# Mutations at the interface of an antibody Fv with a DUF2336 protein

The target, a DUF2336 domain-containing protein from Hyphomicrobiales: MAGRLPPDDAEMRAVYDGLIAAGVKPEPAPPPAPLVPASISDRQFAQVLALDDVVTKAEALAWAARGELPQTLKDALTEIPEAEGQRFGAEMMLSAATLYERSHPLVPMLGALLGYDAAALDDLWTRGAAL

The starting Fv: VH: EVQLVESGGGLVQPGRSLRLSCAASGFTFSVSNMHWVRQVPGKGLEWVSGIRINGKSLGYVKSVKGRFTISRDNAKNSLYLQMNSLRAEDTALYYCVKLELTDDFVPYLSSWGQGTLVTVSS VL: DIQMTQSPSTLSASVGDRVTITCRASQSIGDNLAWYQQKPGKAPKFLIYKASNLARGTPSRFSGSGDGTEFSLTISSLQPDDFATYYCLENNISSKTFGQGTKVEIK

Here is the predicted structure of the unmutated complex.
Amino acid sequence: MAGRLPPDDAEMRAVYDGLIAAGVKPEPAPPPAPLVPASISDRQFAQVLALDDVVTKAEALAWAARGELPQTLKDALTEIPEAEGQRFGAEMMLSAATLYERSHPLVPMLGALLGYDAAALDDLWTRGAAL
Amino acid sequence: EVQLVESGGGLVQPGRSLRLSCAASGFTFSVSNMHWVRQVPGKGLEWVSGIRINGKSLGYVKSVKGRFTISRDNAKNSLYLQMNSLRAEDTALYYCVKLELTDDFVPYLSSWGQGTLVTVSS
Amino acid sequence: DIQMTQSPSTLSASVGDRVTITCRASQSIGDNLAWYQQKPGKAPKFLIYKASNLARGTPSRFSGSGDGTEFSLTISSLQPDDFATYYCLENNISSKTFGQGTKVEIK
């Protein structure tokens, strides 16, 4: 399956070539939608938050190396209600997870705490994945 | 109890500058997203700008972009709005506002200060 | 930029009336709509979020509906405490746009 173009791409090429041969000036193709990475590692997440100055570099290193949660994040977690175990779930994810899925239900909640909406979270994952 | 106290408003001429301050207490300011909202006579409420806990702006309403700068000093529990090149349409009551989460973790503008009045007039 | 348009601008009503206020977004905002109530000299009070969810402490006579571009706030039986100005808000973390407001006045 490697290297094979999708059938829709081949059909679009044929249409484009036919229009050029007929002398039609084609409209620009829409840009491809960027794919948001499905996940980033715990090191990538700590690193990208440090690059955004959410945590210090020293805090990010301690967090990545030993699971020591930065004080800013500990303080932010106190804003999460305990009624359904969501604070504990967020603490466990931030302290121990080795992989952070963009689709995880706790990610939007963490975003709201840090001031990251859905688009900003997509950007965060994209930048984190490149690290 | 959340308390937000705005200051720095007043009467200024067009083209001049003014810096608003908001002193916060009763909550952990350093992990709270903060906003400025103004109330323009005859127009109602208008969001001006917001700022993340890391001090990066969330953006500005179009009419103030390039003229206003939001900032914060977490060590002083203070929010600021630097307003340059003031215009008559900037005349409003300016509120300092805290963002909170509902029980379902939806962000909302929760606690509002009393506001500080800015009047821009010749 | 998203524009939020409320109608009517002013609504005259009596205690016990059913009143409906509408809010239209210039483009789809999904259900990211909040309603606020403001009385003269007071800060706005949070009423409804995600188009239809009552905020804590909002009386059950308030209801919200809508999705996409068209939203409404309904008060099923107007009380004396409900005479105020109501604002819809497109409510995202980094993008907030208020409607121009609807003043509900005593008839």

The site comprised helical target residues, including Thr72, Asp75, Ala76 and Ala112 to Leu114, and loop residues, including Asp53, Val54, Pro81 and Gly115 to Asp117. Fv residues are marked VH or VL and numbered sequentially along each chain. All structures and binding outcomes came from computation, and none was measured. Each design was compared with the working design, the best obtained up to that point.

## 1. VH position 54

Arginine in place of VH Asn54, in CDR-H2, ranked worse. Asparagine had hydrogen-bonded to the backbone of target Asp52, whereas arginine bonded to that of Asp53. New contacts, including a salt bridge from VH Lys56 to target Asp52, apparently did not compensate. The starting design was kept.

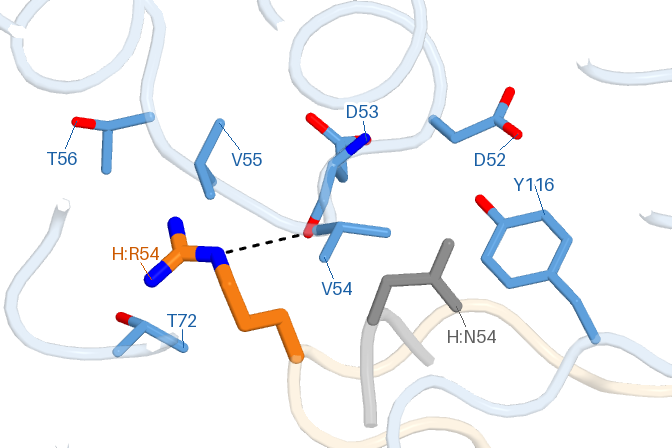
Arginine in place of VH Asn54 near target Asp52, Asp53 and Val54, with the old side chain gray, the new one orange and target residues blue. The close-ups each come from a single predicted structure, whose polar contacts are dashed; only those that persist from model to model count as bonds in the text.

## 2. VH position 105

With glycine in place of VH Phe105, predicted binding was stronger. The CDR-H3 ring had rested against target Ile80, Pro81, Gln86 and Met109, while glycine only grazed Met109. However, VH Leu101 now reached target Pro81, and the VH Asp103 backbone hydrogen-bonded to target Gln86. Removing the ring may have let the loop settle better. This became the working design.

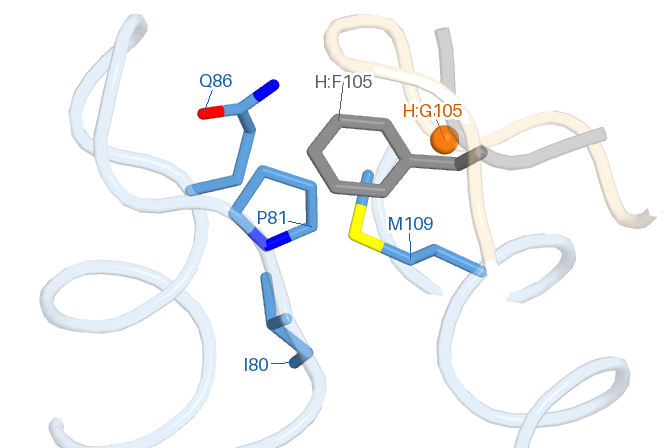
Glycine in place of VH Phe105, beside target Ile80, Pro81, Gln86 and Met109.

## 3. VH position 54 and VL position 94

Glutamate in place of VH Asn54, together with glycine in place of VL Ser94, weakened predicted binding. Hydrogen bonds to the target's Asp52 backbone and to Asp117, respectively, disappeared, and VH Arg52 switched its bond from target Gly115 to Tyr116. Neither mutation could be blamed alone, although both longer residues tried at position 54 lost the Asp52 backbone bond. The pair was discarded.

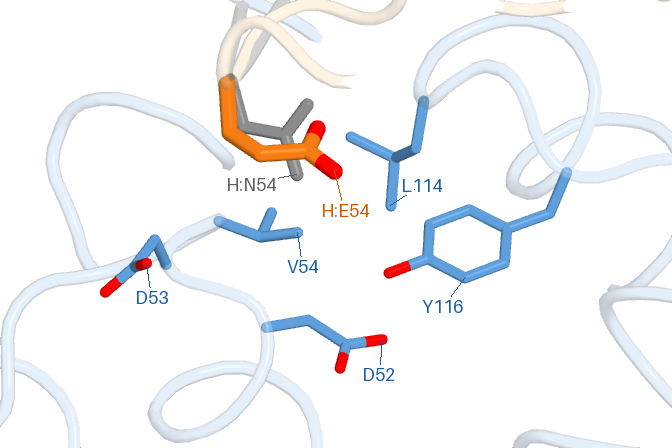
Glutamate in place of VH Asn54, near target Asp52, Asp53 and Val54.

## 4. VH position 33 and VL position 93

A design with leucine in place of VH Asn33 and phenylalanine in place of VL Ile93 ranked far worse. Leucine, whose side chain cannot form hydrogen bonds, lost asparagine's bonds to the backbone of target Ala112 and Leu113. Phenylalanine retained contact with target Ala112 and Asp117 but not Gly115, and VL Ser94 lost its bond to Asp117. Either mutation could have been responsible, and neither was kept.

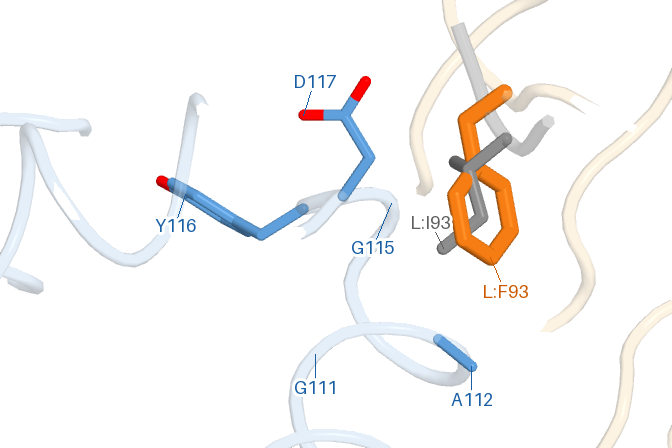
Phenylalanine in place of VL Ile93, near target Ala112, Gly115 and Asp117.

## 5. VH position 99

Alanine in place of VH Leu99 was predicted to bind much more weakly, and no reliable complex emerged. Leucine had only brushed target Ala112, so direct contacts did not explain the loss; an effect on the shape of CDR-H3 was possible. Leucine stayed.

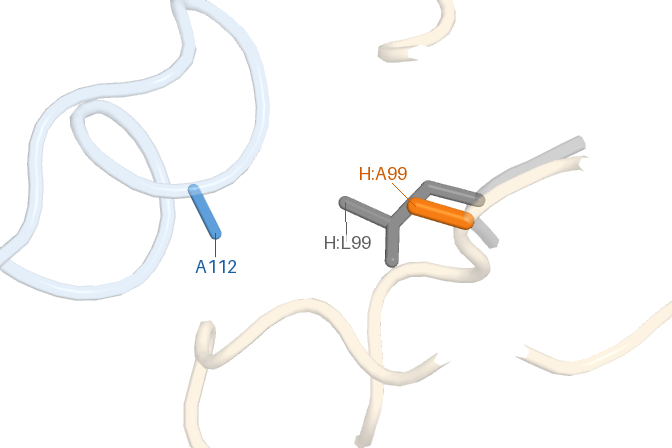
Alanine in place of VH Leu99, overlaid on the earlier pose near target Ala112.

## 6. VH position 32

Glutamate in place of VH Ser32 also ranked far worse, leaving the binding orientation uncertain. This CDR-H1 serine had lain at the edge of contact with target Glu79, so a larger, negative side chain may have been crowded or repelled. The working design was unchanged.

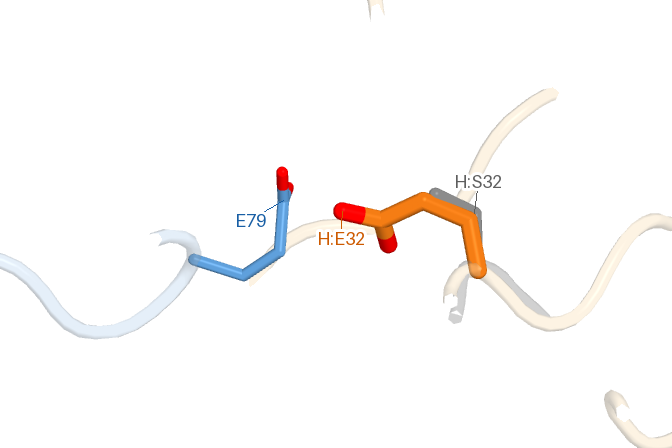
Glutamate in place of VH Ser32, overlaid on the earlier pose near target Glu79.

## 7. VH position 53

Predicted binding fell with valine in place of VH Ile53. Isoleucine had lightly touched target Thr72, Leu113 and Leu114, whereas valine packed against Leu114. VH Asn33 lost both its bonds to the target backbone, suggesting that the shorter side chain shifted the fit nearby. Isoleucine was retained.

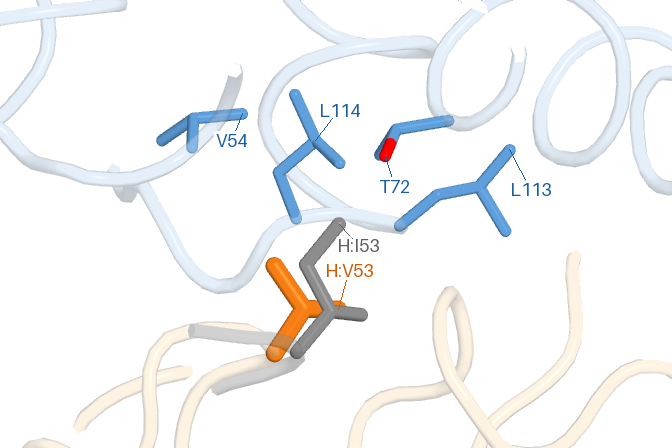
Valine in place of VH Ile53, near target Thr72, Leu113 and Leu114.

## 8. VH position 58

Phenylalanine in place of VH Leu58 made predicted binding much weaker. Both residues lay against target Gly115, but VH Arg52 no longer packed against target Tyr116, while VH Ile53 and Asn54 gained contacts. The ring may have displaced its CDR-H2 neighbours, though these changes hardly explained so large a loss. It was not kept.

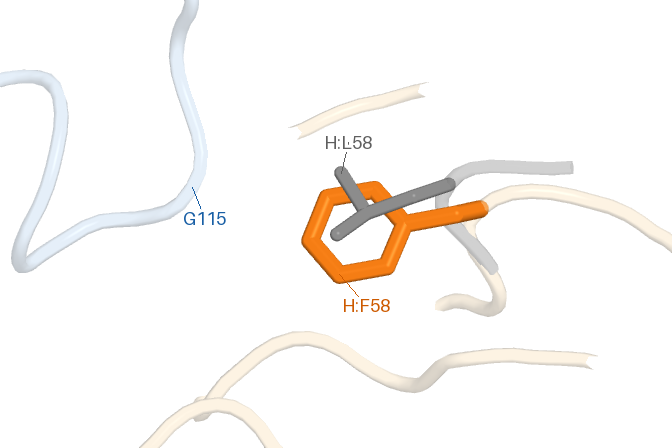
Phenylalanine in place of VH Leu58, beside target Gly115.

## 9. VH position 52 and VL position 93

Combining glutamine in place of VH Arg52 with valine in place of VL Ile93 ranked worse. Arginine had bonded to the target's Gly115 backbone and lain along Gly115 and Tyr116; glutamine bonded to the Leu114 backbone instead. Valine kept isoleucine's partners and added Tyr116, but VH Asn54 and VL Ser94 lost their hydrogen bonds to the target. The two effects could not be separated, and both mutations were dropped.

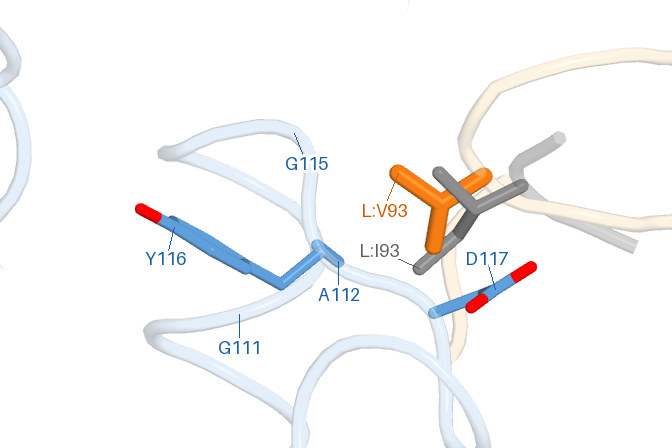
Valine in place of VL Ile93, near target Ala112, Gly115, Tyr116 and Asp117.

## 10. VH position 101

With alanine in place of VH Leu101, the Fv ranked far worse and could not be placed with confidence. Leucine had covered a hydrophobic patch formed by target Pro81, Met109 and Leu113, which a methyl group was probably too small to span. The working design kept leucine.

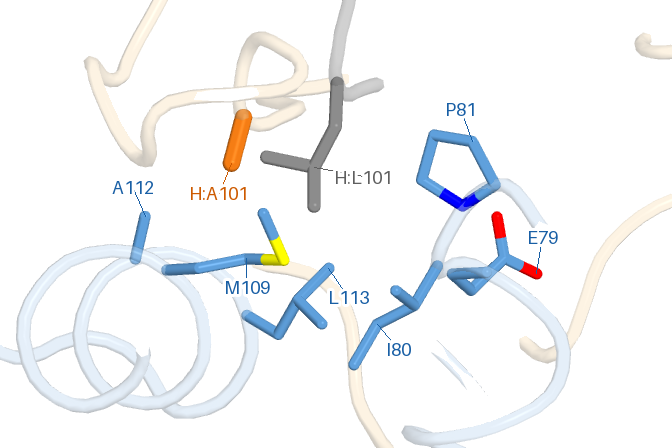
Alanine in place of VH Leu101, near target Pro81, Met109 and Leu113.

## 11. VH positions 99 and 104

The design carrying proline in place of VH Leu99 and glutamate in place of VH Asp104 was predicted to bind more tightly. The old residues had only skimmed target Ala112 and Gln86, and neither replacement made a persistent contact. The contacts thus offered no explanation, although proline, unlike alanine, might have stiffened CDR-H3 in a suitable shape. Both mutations were carried forward, with neither credited alone.

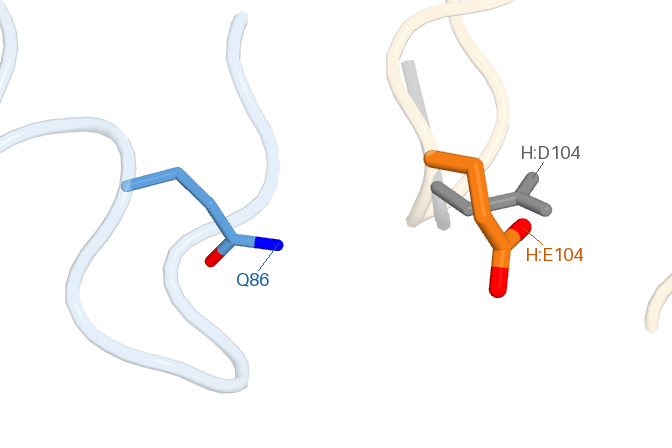
Glutamate in place of VH Asp104, near target Gln86.

## 12. VH position 52 and VL position 94

Tyrosine in place of VH Arg52 plus threonine in place of VL Ser94 sharply weakened predicted binding and yielded no dependable model. The original residues had hydrogen-bonded to the target's Gly115 backbone and Asp117, respectively. A rigid ring or an added methyl group may have disturbed the grip on this loop. Neither was adopted.

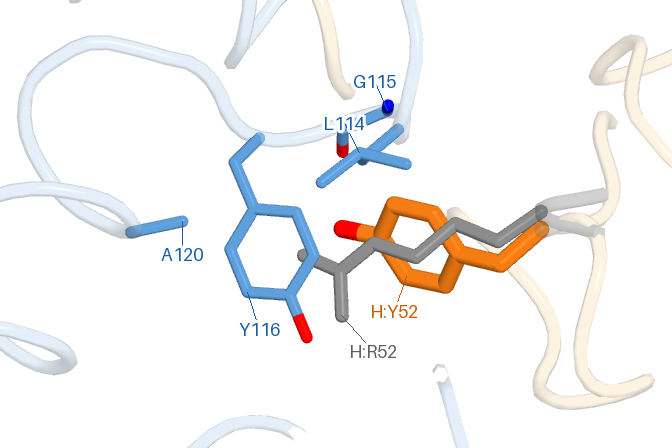
Tyrosine in place of VH Arg52, overlaid on the earlier pose near target Leu114, Gly115 and Tyr116.

## 13. VH position 28

Isoleucine in place of VH Thr28 ranked better. Threonine had scarcely reached target Asp75, whereas isoleucine packed against it, and VH Asn54 gained contact with target Asp53. The larger side chain probably extended CDR-H1's coverage of the helix. This became the working design.

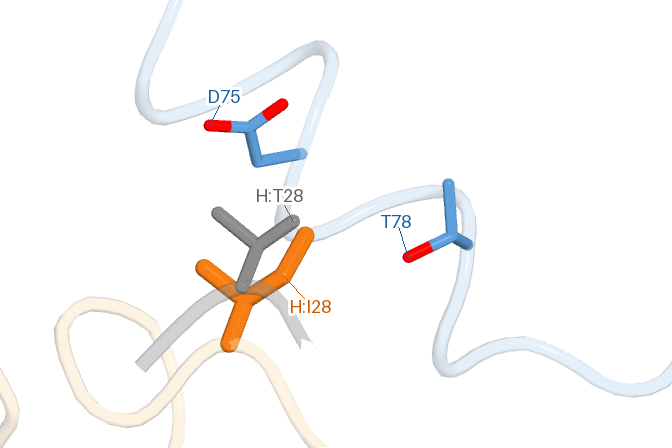
Isoleucine in place of VH Thr28, near target Asp75 and Thr78.

## 14. VH positions 28 and 104

Predicted binding was weaker with proline in place of VH Ile28 and aspartate in place of VH Glu104. Position 28 moved its contact from target Asp75 to Glu79, while position 104 remained marginal to target Gln86 and VH Asp103 gained contact with target Ala83. Losing the Asp75 packing may have mattered, but the reversion at 104 could also have contributed. Both were set aside.

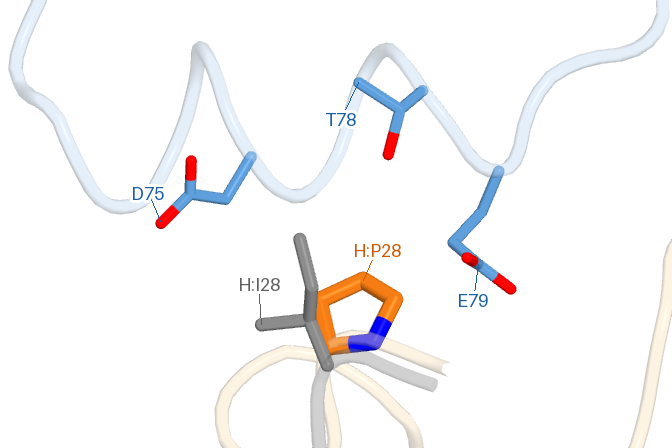
Proline in place of VH Ile28, near target Asp75, Thr78 and Glu79.

## 15. VH position 31

Glutamate in place of VH Val31 ranked far worse, with no trustworthy placement on the target. Valine had sat against target Thr72, Asp75 and Ala76. Glutamate would probably have buried a negative charge there, next to Asp75. Valine was retained.

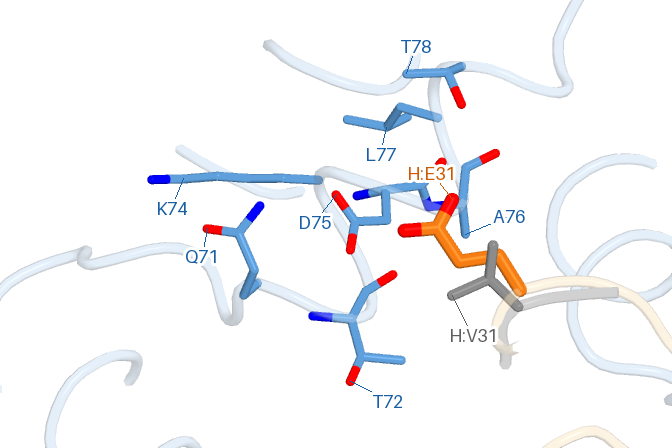
Glutamate in place of VH Val31, overlaid on the earlier pose near target Thr72, Asp75 and Ala76.

## The final design and the target's preferences

Design 13 was the best overall and ranked far better than the start, with a confidently predicted interface. It carried VH Ile28, Pro99, Glu104 and Gly105.

Its sequence: VH: EVQLVESGGGLVQPGRSLRLSCAASGFIFSVSNMHWVRQVPGKGLEWVSGIRINGKSLGYVKSVKGRFTISRDNAKNSLYLQMNSLRAEDTALYYCVKPELTDEGVPYLSSWGQGTLVTVSS VL: DIQMTQSPSTLSASVGDRVTITCRASQSIGDNLAWYQQKPGKAPKFLIYKASNLARGTPSRFSGSGDGTEFSLTISSLQPDDFATYYCLENNISSKTFGQGTKVEIK

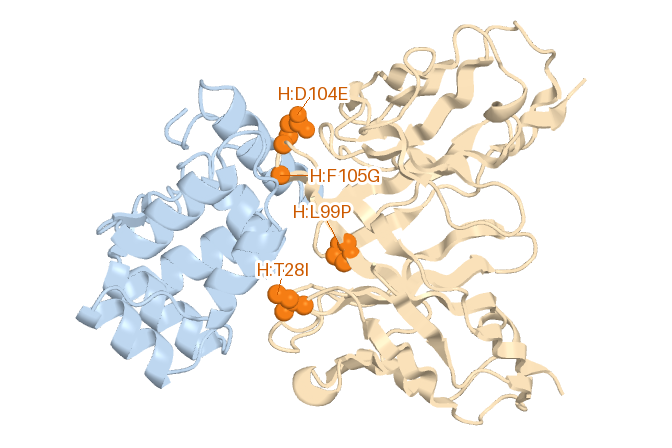
The final complex, with the target pale blue, the Fv pale orange and side chains that differ from the start as orange spheres.

The predictions favored aliphatic side chains for packing: VH Ile28 and Val31 on the target helix around Asp75, VH Leu101 on Pro81 and Leu113, VH Leu58 on Gly115, and VH Ile53 near Leu114. The best design also kept hydrogen bonds from VH Asn33, Arg52 and Asn54 to the target backbone and from VL Ser94 to Asp117, with VL Ile93 packed alongside. Of these five positions, only VH 54 was tested alone. In the final model, VH Lys98 formed a salt bridge with target Glu79.

In CDR-H3, the predictions preferred glycine to phenylalanine at 105 and favored Pro99 with Glu104 as a pair. They argued against glutamate at VH 31 or 32 near the target's acidic helix, alanine at VH 99 or 101, an aromatic ring at VH 58, and longer charged residues at VH 54.